The target was the minor tail protein from Phrappuccinovirus: MIMERPQTYREAADWFVEGKLTFDQLHDAMGYLPPPETRREPQSLADIYDIADEPRGPNSTFWIAVLETCGKITLDQLVELLETVAEIHR

The starting antibody Fv, with its heavy chain (HC) and light chain (LC) each numbered sequentially, was: VH: QVQLQESGPGLVKPSETLSLTCTVSGYSINDDDLWGWIRQPPGKGLEWIGSILDSLYIIYNPSLKTRVTISVDTSKNQFSLKLSSVTAADTAVYYCARLYFDFDVSGLLTDIRVEIWGQGTMVTVSS VL: QSALTQPPSASGSPGQSVTISCTGTSSDVGKYSYVSWYQQHPGKAPKLMIYEDSKRPSGVPDRFSGSKSGNTASLTVSGLQAEDEADYYCSSDHRGFTYVFGGGTKLTVL

Predicted complex (target, then binder):
């Protein structure tokens, strides 16, 4: 069976939760997904609302970290995924 | 300006299910936002109940997890709380909320804070 | 029953400073977690006063300040005014991904 690749961190996380990816396939995606974007830090109350209204976007490792928060992966698995992202995009 | 308003029955009988809805105005709910429920028994402190991004990503307070369900209906711009098997200990003001949380560079959860509070609704559990 | 311990009350005279403490374990209050502070007037929803230990949202007066040392976070209210009389709650994430509040401190302005 030929499967399409996820194209964002959000898609990879969703497909993993839905059972369409194994953990190994999710880990492989950390190697080919584009460099992640990061959300800026608020400096004021106006920034809090502006940042909260800004979408995180699908290309954020937030969606990988939330997997562990929601109990879908272990902490050791999260570290493995994020270390791969950091290594690839150093 | 984003505003949150709780609605639902103010009186619930013991052993039944408490059911509340939060209506969001001034903003369209999407799957990138964190929405949650917090309660406060009369004269007591605040207790976080749980939070939801969407049906795939839900976080519950472990002390309530077996009794709590949180859901989102984006077509109505609402999110909901159900708490089953209630007792008098569940009597409280219930707040819906928009929350923020993020992770450090190591992927550890660093912060959860409430950015926007609803007005609160009193729910009494009584025969 | 709160994992975060606050004194139940604090007081000061107008113009003075009062500090409210919030103490937890290293997993609740420490190097790896941020503390927020909320003000709640009677019958009202809480309002965010301090986030990320010491940052102040826009619209919160600079006489409200936050700090953290060891496993204790502190909210300091200087130049006390009558409207500062309220309940104050700290909060943080709890290890195991729960969000916890302190038991609350009733601040009285004498």
């Amino acid at each position: 069976m030929i499967m399409e690749r996820p194209q964002t961190y959000r898609e990879a996380a969703d497909w993993f939760v839905e059972g369409k990816l194994t953990f190994d396939q999710l880990h492989d995606a950390m190697g080919y997904l584009p460099p992640p974007e990061t959300r800026r830090e608020p400096q004021s109350l106006a920034d809090i609302y502006d940042i909260a209204d800004e979408p995180r976007g699908p290309n954020s490792t937030f969606w990988i970290a939330v997997l562990e928060t929601c109990g879908k992966i272990t902490l050791d698995q999260l570290v493995e995924l994020l270390e791969t992202v950091a290594e690839i995009h150093r | 300006q984003v505003q949150l308003q709780e609605s639902g029955p103010g009186l619930v009988k013991p052993s039944e299910t408490l059911s509340l809805t939060c209506t969001v105005s001034g903003y369209s709910i999407n799957d990138d936002d964190l929405w949650g429920w917090i309660r406060q028994p009369p004269g007591k402190g605040l207790e976080w109940i749980g939070s939801i991004l969407d049906s795939l990503y839900i976080i519950y307070n472990p002390s309530l997890k077996t009794r709590v369900t949180i859901s989102v209906d984006t077509s109505k711009n609402q999110f909901s709380l159900k708490l089953s098997s209630v007792t008098a200990a569940d009597t409280a003001v219930y707040y819906c909320a928009r929350l923020y949380f993020d992770f450090d560079v190591s992927g550890l959860l660093t912060d959860i804070r409430v950015e926007i509070w609803g007005q609160g609704t009193m729910v009494t559990v009584s025969s | 029953q709160s994992a975060l311990t606050q004194p139940p009350s604090a007081s000061g005279s107008p113009g003075q400073s009062v500090t409210i403490s919030c103490t937890g374990t290293s997993s609740d209050v420490g190097k790896y977690s941020y503390v927020s502070w909320y003000q709640q007037h009677p019958g009202k929803a809480p309002k965010l006063m301090i986030y990320e230990d010491s940052k102040r949202p826009s619209g919160v007066p600079d006489r409200f300040s936050g700090s953290k040392s060891g496993n204790t976070a502190s909210l300091t209210v200087s130049g006390l005014q009558a409207e500062d009389e309220a309940d104050y709650y700290c909060s943080s994430d709890h290890r195991g991904f729960t969000y916890v509040f302190g038991g609350g401190t009733k601040l009285t302005v004498l």

Every structure and effect described here came from a computational prediction of the interface, and none was measured.

The first mutant, HC Y57H in CDR-H2, was predicted to be severely damaging. In the starting design this tyrosine hydrogen-bonded to both the side chain and the backbone of target D14, while its ring lay against target V17, W63, V66 and C70. It thus served a polar site and a hydrophobic patch at once. With histidine there was no reliable docking to inspect, but a shorter, more polar ring would probably neither reach D14 in the same way nor cover the patch as well. The starting design remained the incumbent.

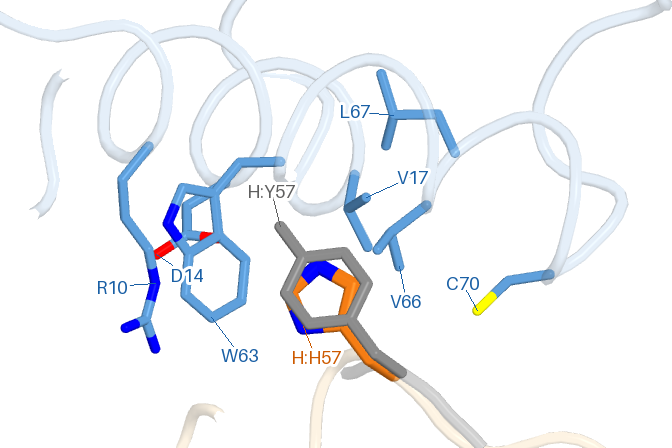
HC Y57H, with the old side chain in gray, the new one in orange and target residues, including D14, V17, W63, V66 and C70, in blue. Dashes in these pictures mark polar contacts in a single prediction; the text goes by what most predictions agree on, which may be fewer bonds.

HC F101Y, in CDR-H3, was predicted to be damaging. The phenylalanine had rested on target F62 and V66 and made a backbone hydrogen bond to target R56. Tyrosine kept only the F62 contact, and nearby HC F103 also lost touch with V66. HC D32 picked up contacts with target F62 and W63, evidently too little to compensate. The added hydroxyl may have been hard to accommodate on this nonpolar surface, nudging the loop out of position.

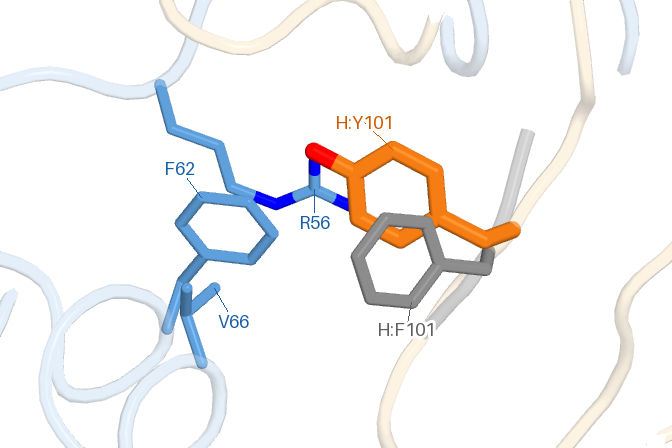
HC F101Y with target R56, F62 and V66.

A severely damaging effect was predicted for HC D54F, in CDR-H2. The aspartate had formed a salt bridge with target R10, an arginine also engaged by HC D31. The mutant could not be placed on the target with any confidence. Phenylalanine removed the charge and added considerable bulk, and this mutant alone could not separate the two effects.

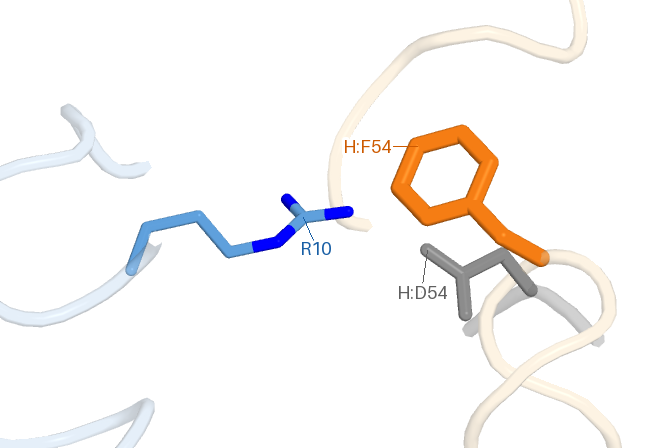
HC D54F with target R10.

HC Y57I was predicted to be highly damaging. Isoleucine preserved hydrophobic character, but it had no hydroxyl to offer target D14 and no flat ring to lay across target V17, W63, V66 and C70. No dependable complex emerged, which suggested that a nonpolar side chain was not enough for this site.

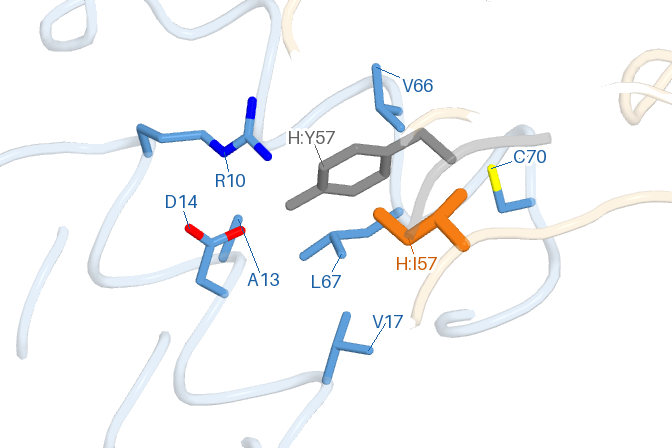
HC Y57I with target residues including D14, V17, V66 and C70.

For HC Y57W, the prediction was also strongly damaging, again without a trustworthy binding mode. Tryptophan is aromatic and can donate a hydrogen bond, but it is wider than tyrosine and its donor points in a different direction. Taken with histidine and isoleucine, it implied that the site depended on the particular geometry of tyrosine, a ring of the right size with a hydroxyl at its tip to meet target D14.

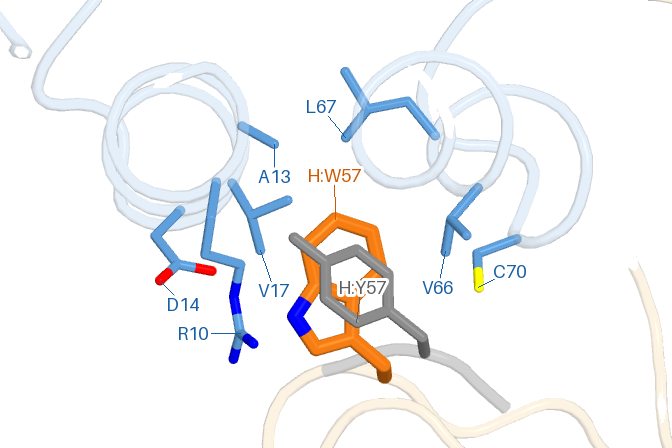
HC Y57W with target residues including D14, V17, V66 and C70.

HC E115D, near the end of CDR-H3, was predicted to be tolerated, with no real change from the incumbent. Neither the glutamate nor the shorter aspartate made a persistent contact with the target, and the charge was conserved. The contact between LC F97 and target T69 disappeared without evident cost. The mutation was not carried forward.

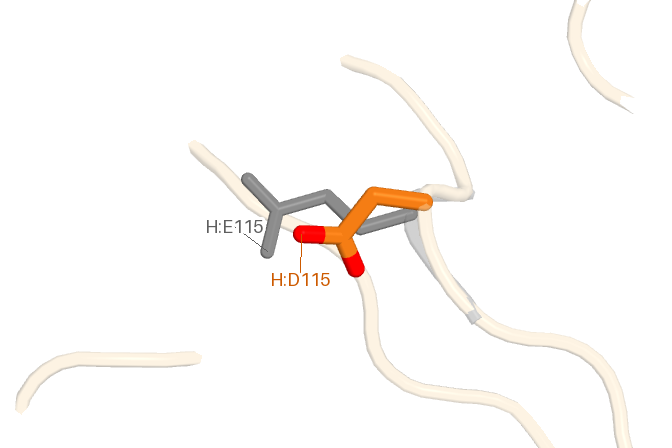
HC E115D, with the old binder laid onto the new pose and no target residue close enough to be drawn.

The CDR-L3 mutation LC F97L was likewise predicted to be tolerated. Leucine leaned on target T69 just as phenylalanine had, and HC Y100 gained a contact with target A52. The aromatic ring therefore seemed dispensable at this position, but replacing it brought no net benefit, and the incumbent stood.

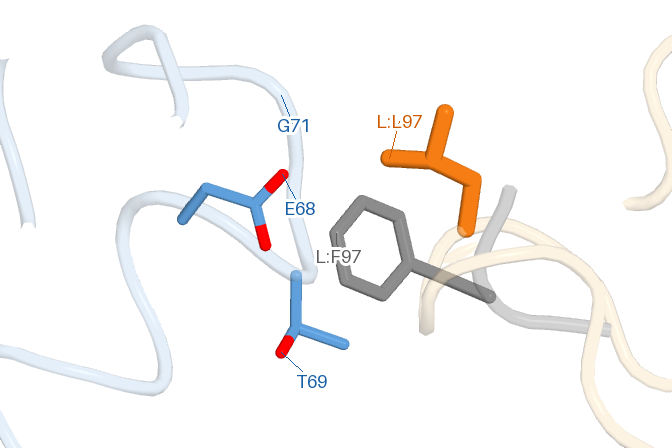
LC F97L with target E68, T69 and G71.

HC L53M, in CDR-H2, came out as tolerated in the prediction, neither better nor worse. Leucine had only grazed target W63 and V66, whereas the longer, more flexible methionine settled against both and reached target F62. HC D32 also gained a contact with target W63, and LC F97 with target G71. Methionine is chemically well suited to such a patch, yet the fuller packing did not translate into an improvement, and the contacts did not show why. Leucine was retained.

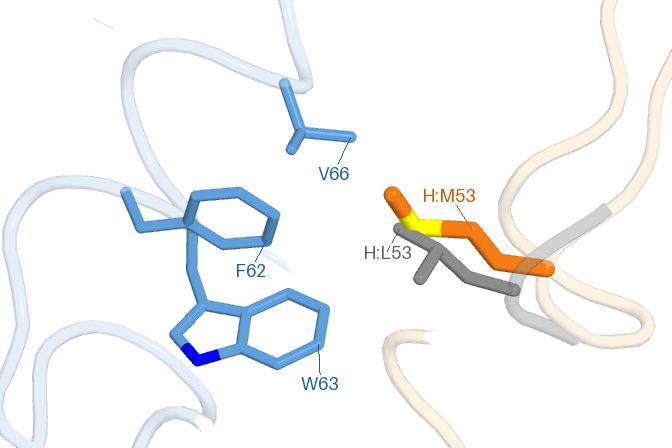
HC L53M with target F62, W63 and V66.

HC T110W, in CDR-H3, was predicted to be advantageous. The threonine had made no lasting contact with the target, while the tryptophan both packed against target T69 and hydrogen-bonded to it. An indole suits a threonine partner, offering a broad face for the methyl group and an NH for a nearby oxygen.

The changes extended beyond the mutated residue. HC F103 and LC F97 gave up their contacts with T69, HC L108 came to lie on target L78 and V79, and LC R95 formed a salt bridge with target E68. The gain probably reflected this wider footprint as well as the indole's own interactions, although all of it followed from a single mutation. This mutant became the incumbent.

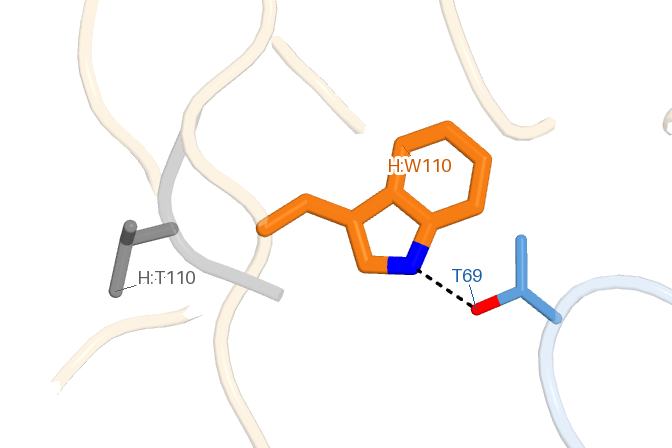
HC T110W with target T69, the old binder laid onto the new pose.

On that background, LC P57L in CDR-L2 was predicted to be tolerated, with essentially no effect. Proline had no regular partner on the target, and leucine merely brushed target L45. So glancing a contact would be expected to bury little surface, and the mutation was not kept.

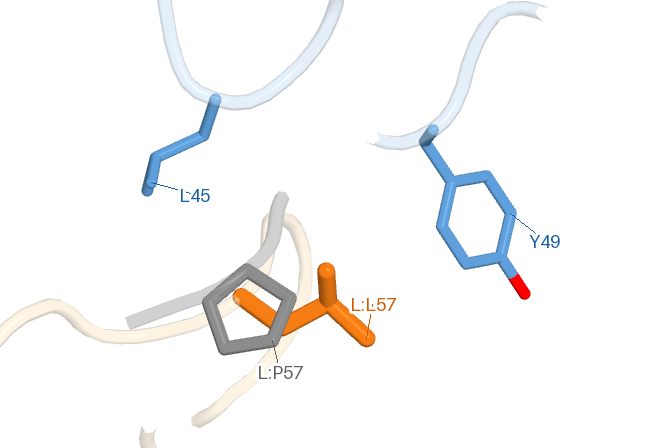
LC P57L with target L45 and Y49, the old binder laid onto the new pose.

The prediction for HC F101L was that it would be tolerated, on a par with the incumbent. In that incumbent, the phenylalanine packed against target F62 and T69 and still made its backbone hydrogen bond to target R56. Leucine let go of T69 but preserved the F62 contact and the hydrogen bond, both together, as tyrosine had not. Although the two substitutions were made on different backgrounds, they suggested that the position needed a nonpolar side chain compatible with that backbone interaction more than it needed an aromatic ring. Phenylalanine stayed.

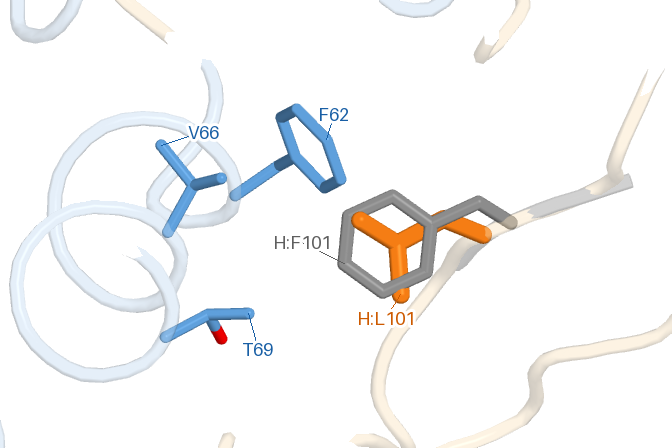
HC F101L with target F62, V66 and T69.

LC R95W, in CDR-L3, was predicted to be damaging. The arginine's salt bridge with target E68 gave way to a tryptophan that only skimmed E68 and target L75. In CDR-H3, HC L108 came away from target L78 and V79, and HC F103 lost target F62 while gaining target L82. A neutral, rigid indole could not replace the charge pairing, and its bulk may also have disturbed the neighboring heavy-chain loop.

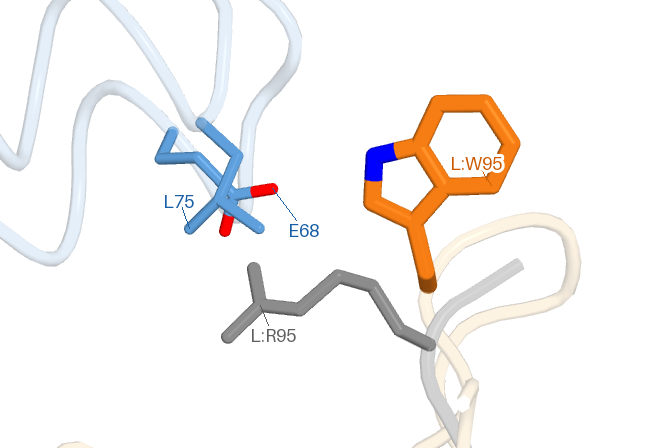
LC R95W with target E68 and L75.

HC D54I was predicted to be very damaging. Isoleucine made only marginal contact with target R10 where aspartate had formed a salt bridge, and the antibody shifted on the target. HC L56 lost target E18, HC F103 lost target F62 and HC L108 lost target L78. New interactions appeared, including a salt bridge from HC R98 to target D53 and packing of HC W110 on target F62, but they did not rescue the mutant. Since both isoleucine and the much larger phenylalanine had fared badly here, the missing carboxylate was the likeliest common cause.

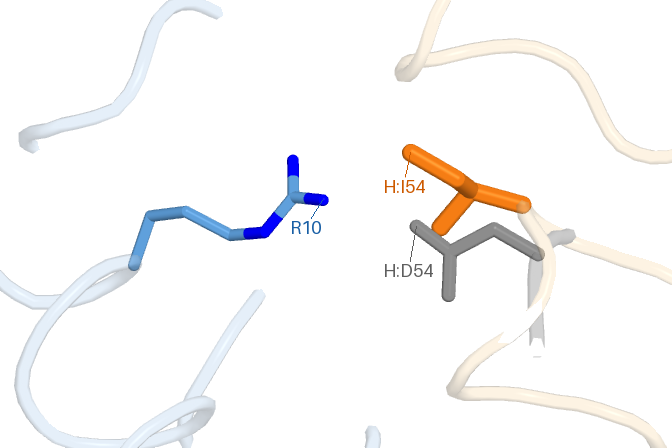
HC D54I with target R10.

An advantageous effect was predicted for LC F97N. Since the arrival of HC W110, this phenylalanine had had no stable contact with the target, and asparagine made none either, so direct contacts did not explain the gain. A small polar residue may simply have been more comfortable at a position no longer packed against the target, or may have helped the adjacent loops settle. The earlier leucine had been tested while the position still touched target T69, so it was not a direct comparison. The mutant carrying HC T110W and LC F97N became the incumbent.

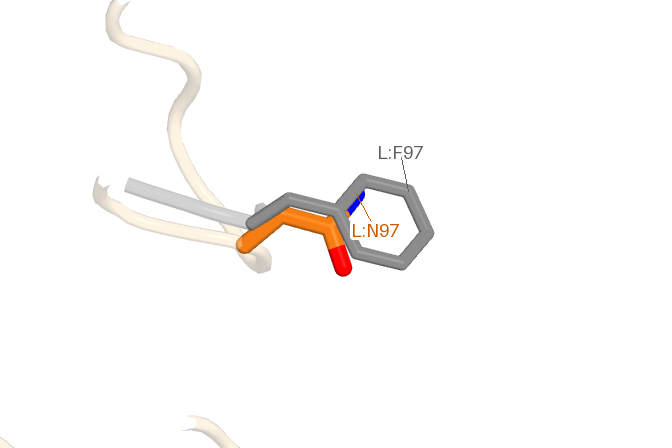
LC F97N, with no target residue close enough to be drawn.

LC P57A was predicted to be tolerated and left matters much as they were. Neither proline nor alanine engaged the target in any sustained way. Together with the leucine result, this suggested that the CDR-L2 position contributed little and did not require the rigidity of proline. The incumbent was unchanged.

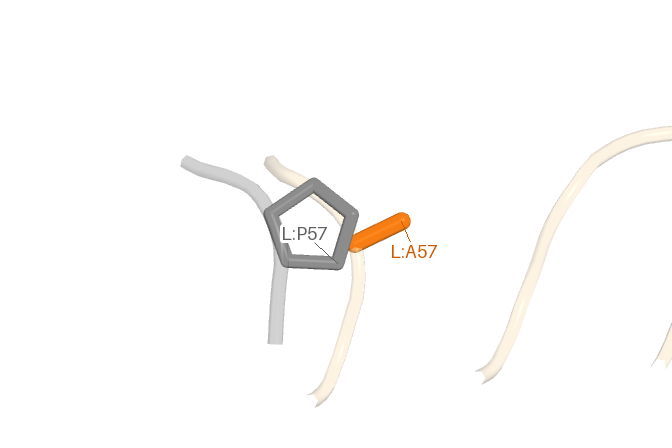
LC P57A, with no target residue close enough to be drawn.

In CDR-H3, HC F103M was predicted to be damaging. Phenylalanine had spanned target F62, A65 and V66, whereas methionine held only A65. HC W110 moved onto target F62 and A65 at the expense of its packing on target T69, and HC L108 lost target L78 and V79. The broad, rigid ring apparently did two jobs that a flexible chain could not, covering the helical surface and bracing the rest of the loop against its own partners.

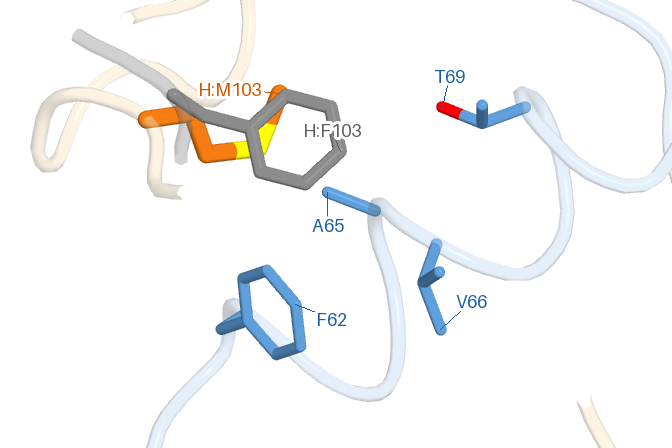
HC F103M with target F62, A65, V66 and T69.

HC V105A, in the same loop, was predicted to be tolerated, making no appreciable difference. Neither valine nor alanine was in steady contact with the target, so trimming the side chain cost nothing obvious, even between positions as involved as HC F103 and HC L108. It was not adopted.

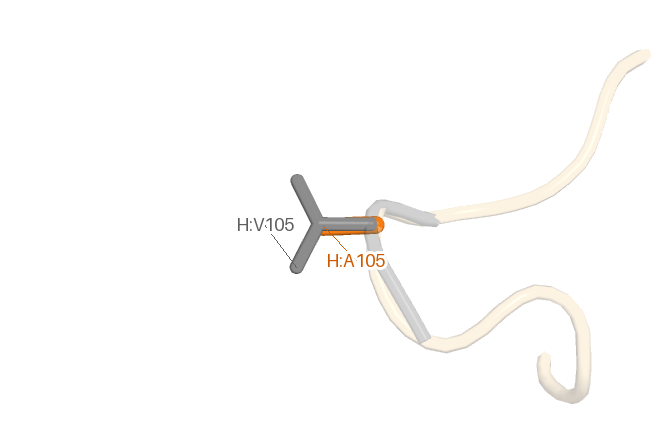
HC V105A, with no target residue close enough to be drawn.

HC D102I, also in CDR-H3, was predicted to be severely damaging. This aspartate had paired with target R56 in the starting design and formed a salt bridge with target R39 in the incumbent. Isoleucine made no such pairing and only just reached R56. The binding mode shifted, with HC F103 losing target V66 and gaining target T61, and LC R95 losing its packing on target L75. A branched hydrocarbon was a poor match for these arginine-bearing loops, and the acid had probably helped to hold CDR-H3 in register.

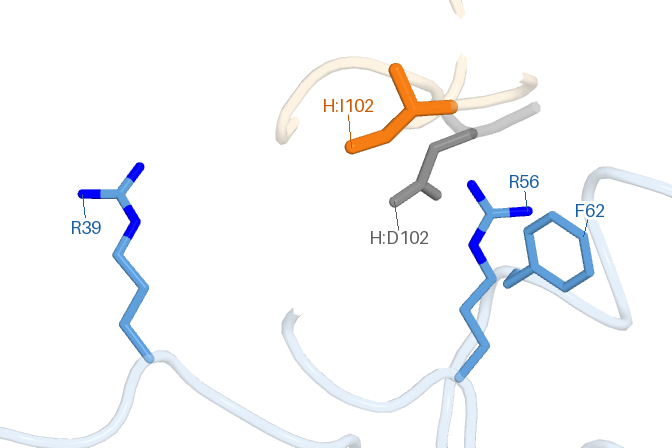
HC D102I with target R39, R56 and F62.

The best design overall carried HC T110W and LC F97N. It was predicted to be far better than the starting design, with a confidently modelled interface, and its sequence was: VH: QVQLQESGPGLVKPSETLSLTCTVSGYSINDDDLWGWIRQPPGKGLEWIGSILDSLYIIYNPSLKTRVTISVDTSKNQFSLKLSSVTAADTAVYYCARLYFDFDVSGLLWDIRVEIWGQGTMVTVSS VL: QSALTQPPSASGSPGQSVTISCTGTSSDVGKYSYVSWYQQHPGKAPKLMIYEDSKRPSGVPDRFSGSKSGNTASLTVSGLQAEDEADYYCSSDHRGNTYVFGGGTKLTVL

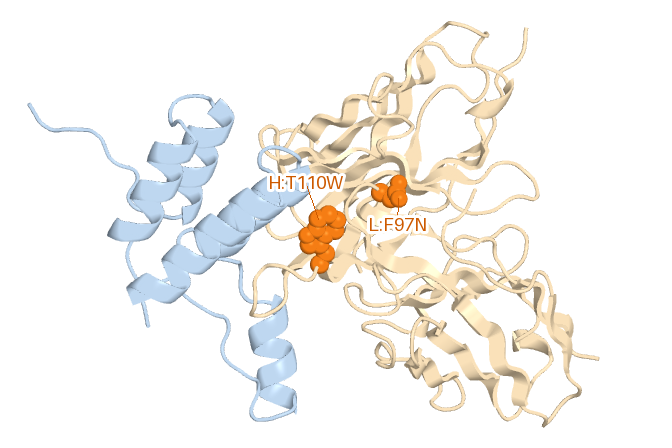
The whole final complex, with the target in pale blue, the binder in pale orange and the side chains that differ from the start as orange spheres.

The predictions favored a binder that covered the target's hydrophobic helical surface and paired with the charges around it. Tyrosine was preferred at HC 57, joining hydrogen bonds to target D14 with packing on target V17, W63, V66 and C70. The patch around target F62, A65 and V66 called for phenylalanine at HC 103 and a nonpolar residue, phenylalanine or leucine, at HC 101, whose backbone bonded to target R56. Tryptophan at HC 110 suited target T69 and brought HC L108 onto target L78 and V79. The favored charges were aspartate at HC 54 for target R10, aspartate at HC 102 for target R39 or R56, and arginine at LC 95 for target E68. HC D31, D32, L56 and I59 also lay in the interface but were not varied.

The predictions disfavored trading those charged residues for hydrophobic ones, substituting HC Y57 even with another aromatic, adding a hydroxyl at HC 101, or replacing the ring at HC 103 with a flexible chain. Extra packing at HC 53 offered no benefit, and the changes tried at HC 105, HC 115 and LC 57 mattered little. At LC 97, once it no longer touched the target, they favored a small polar asparagine over phenylalanine.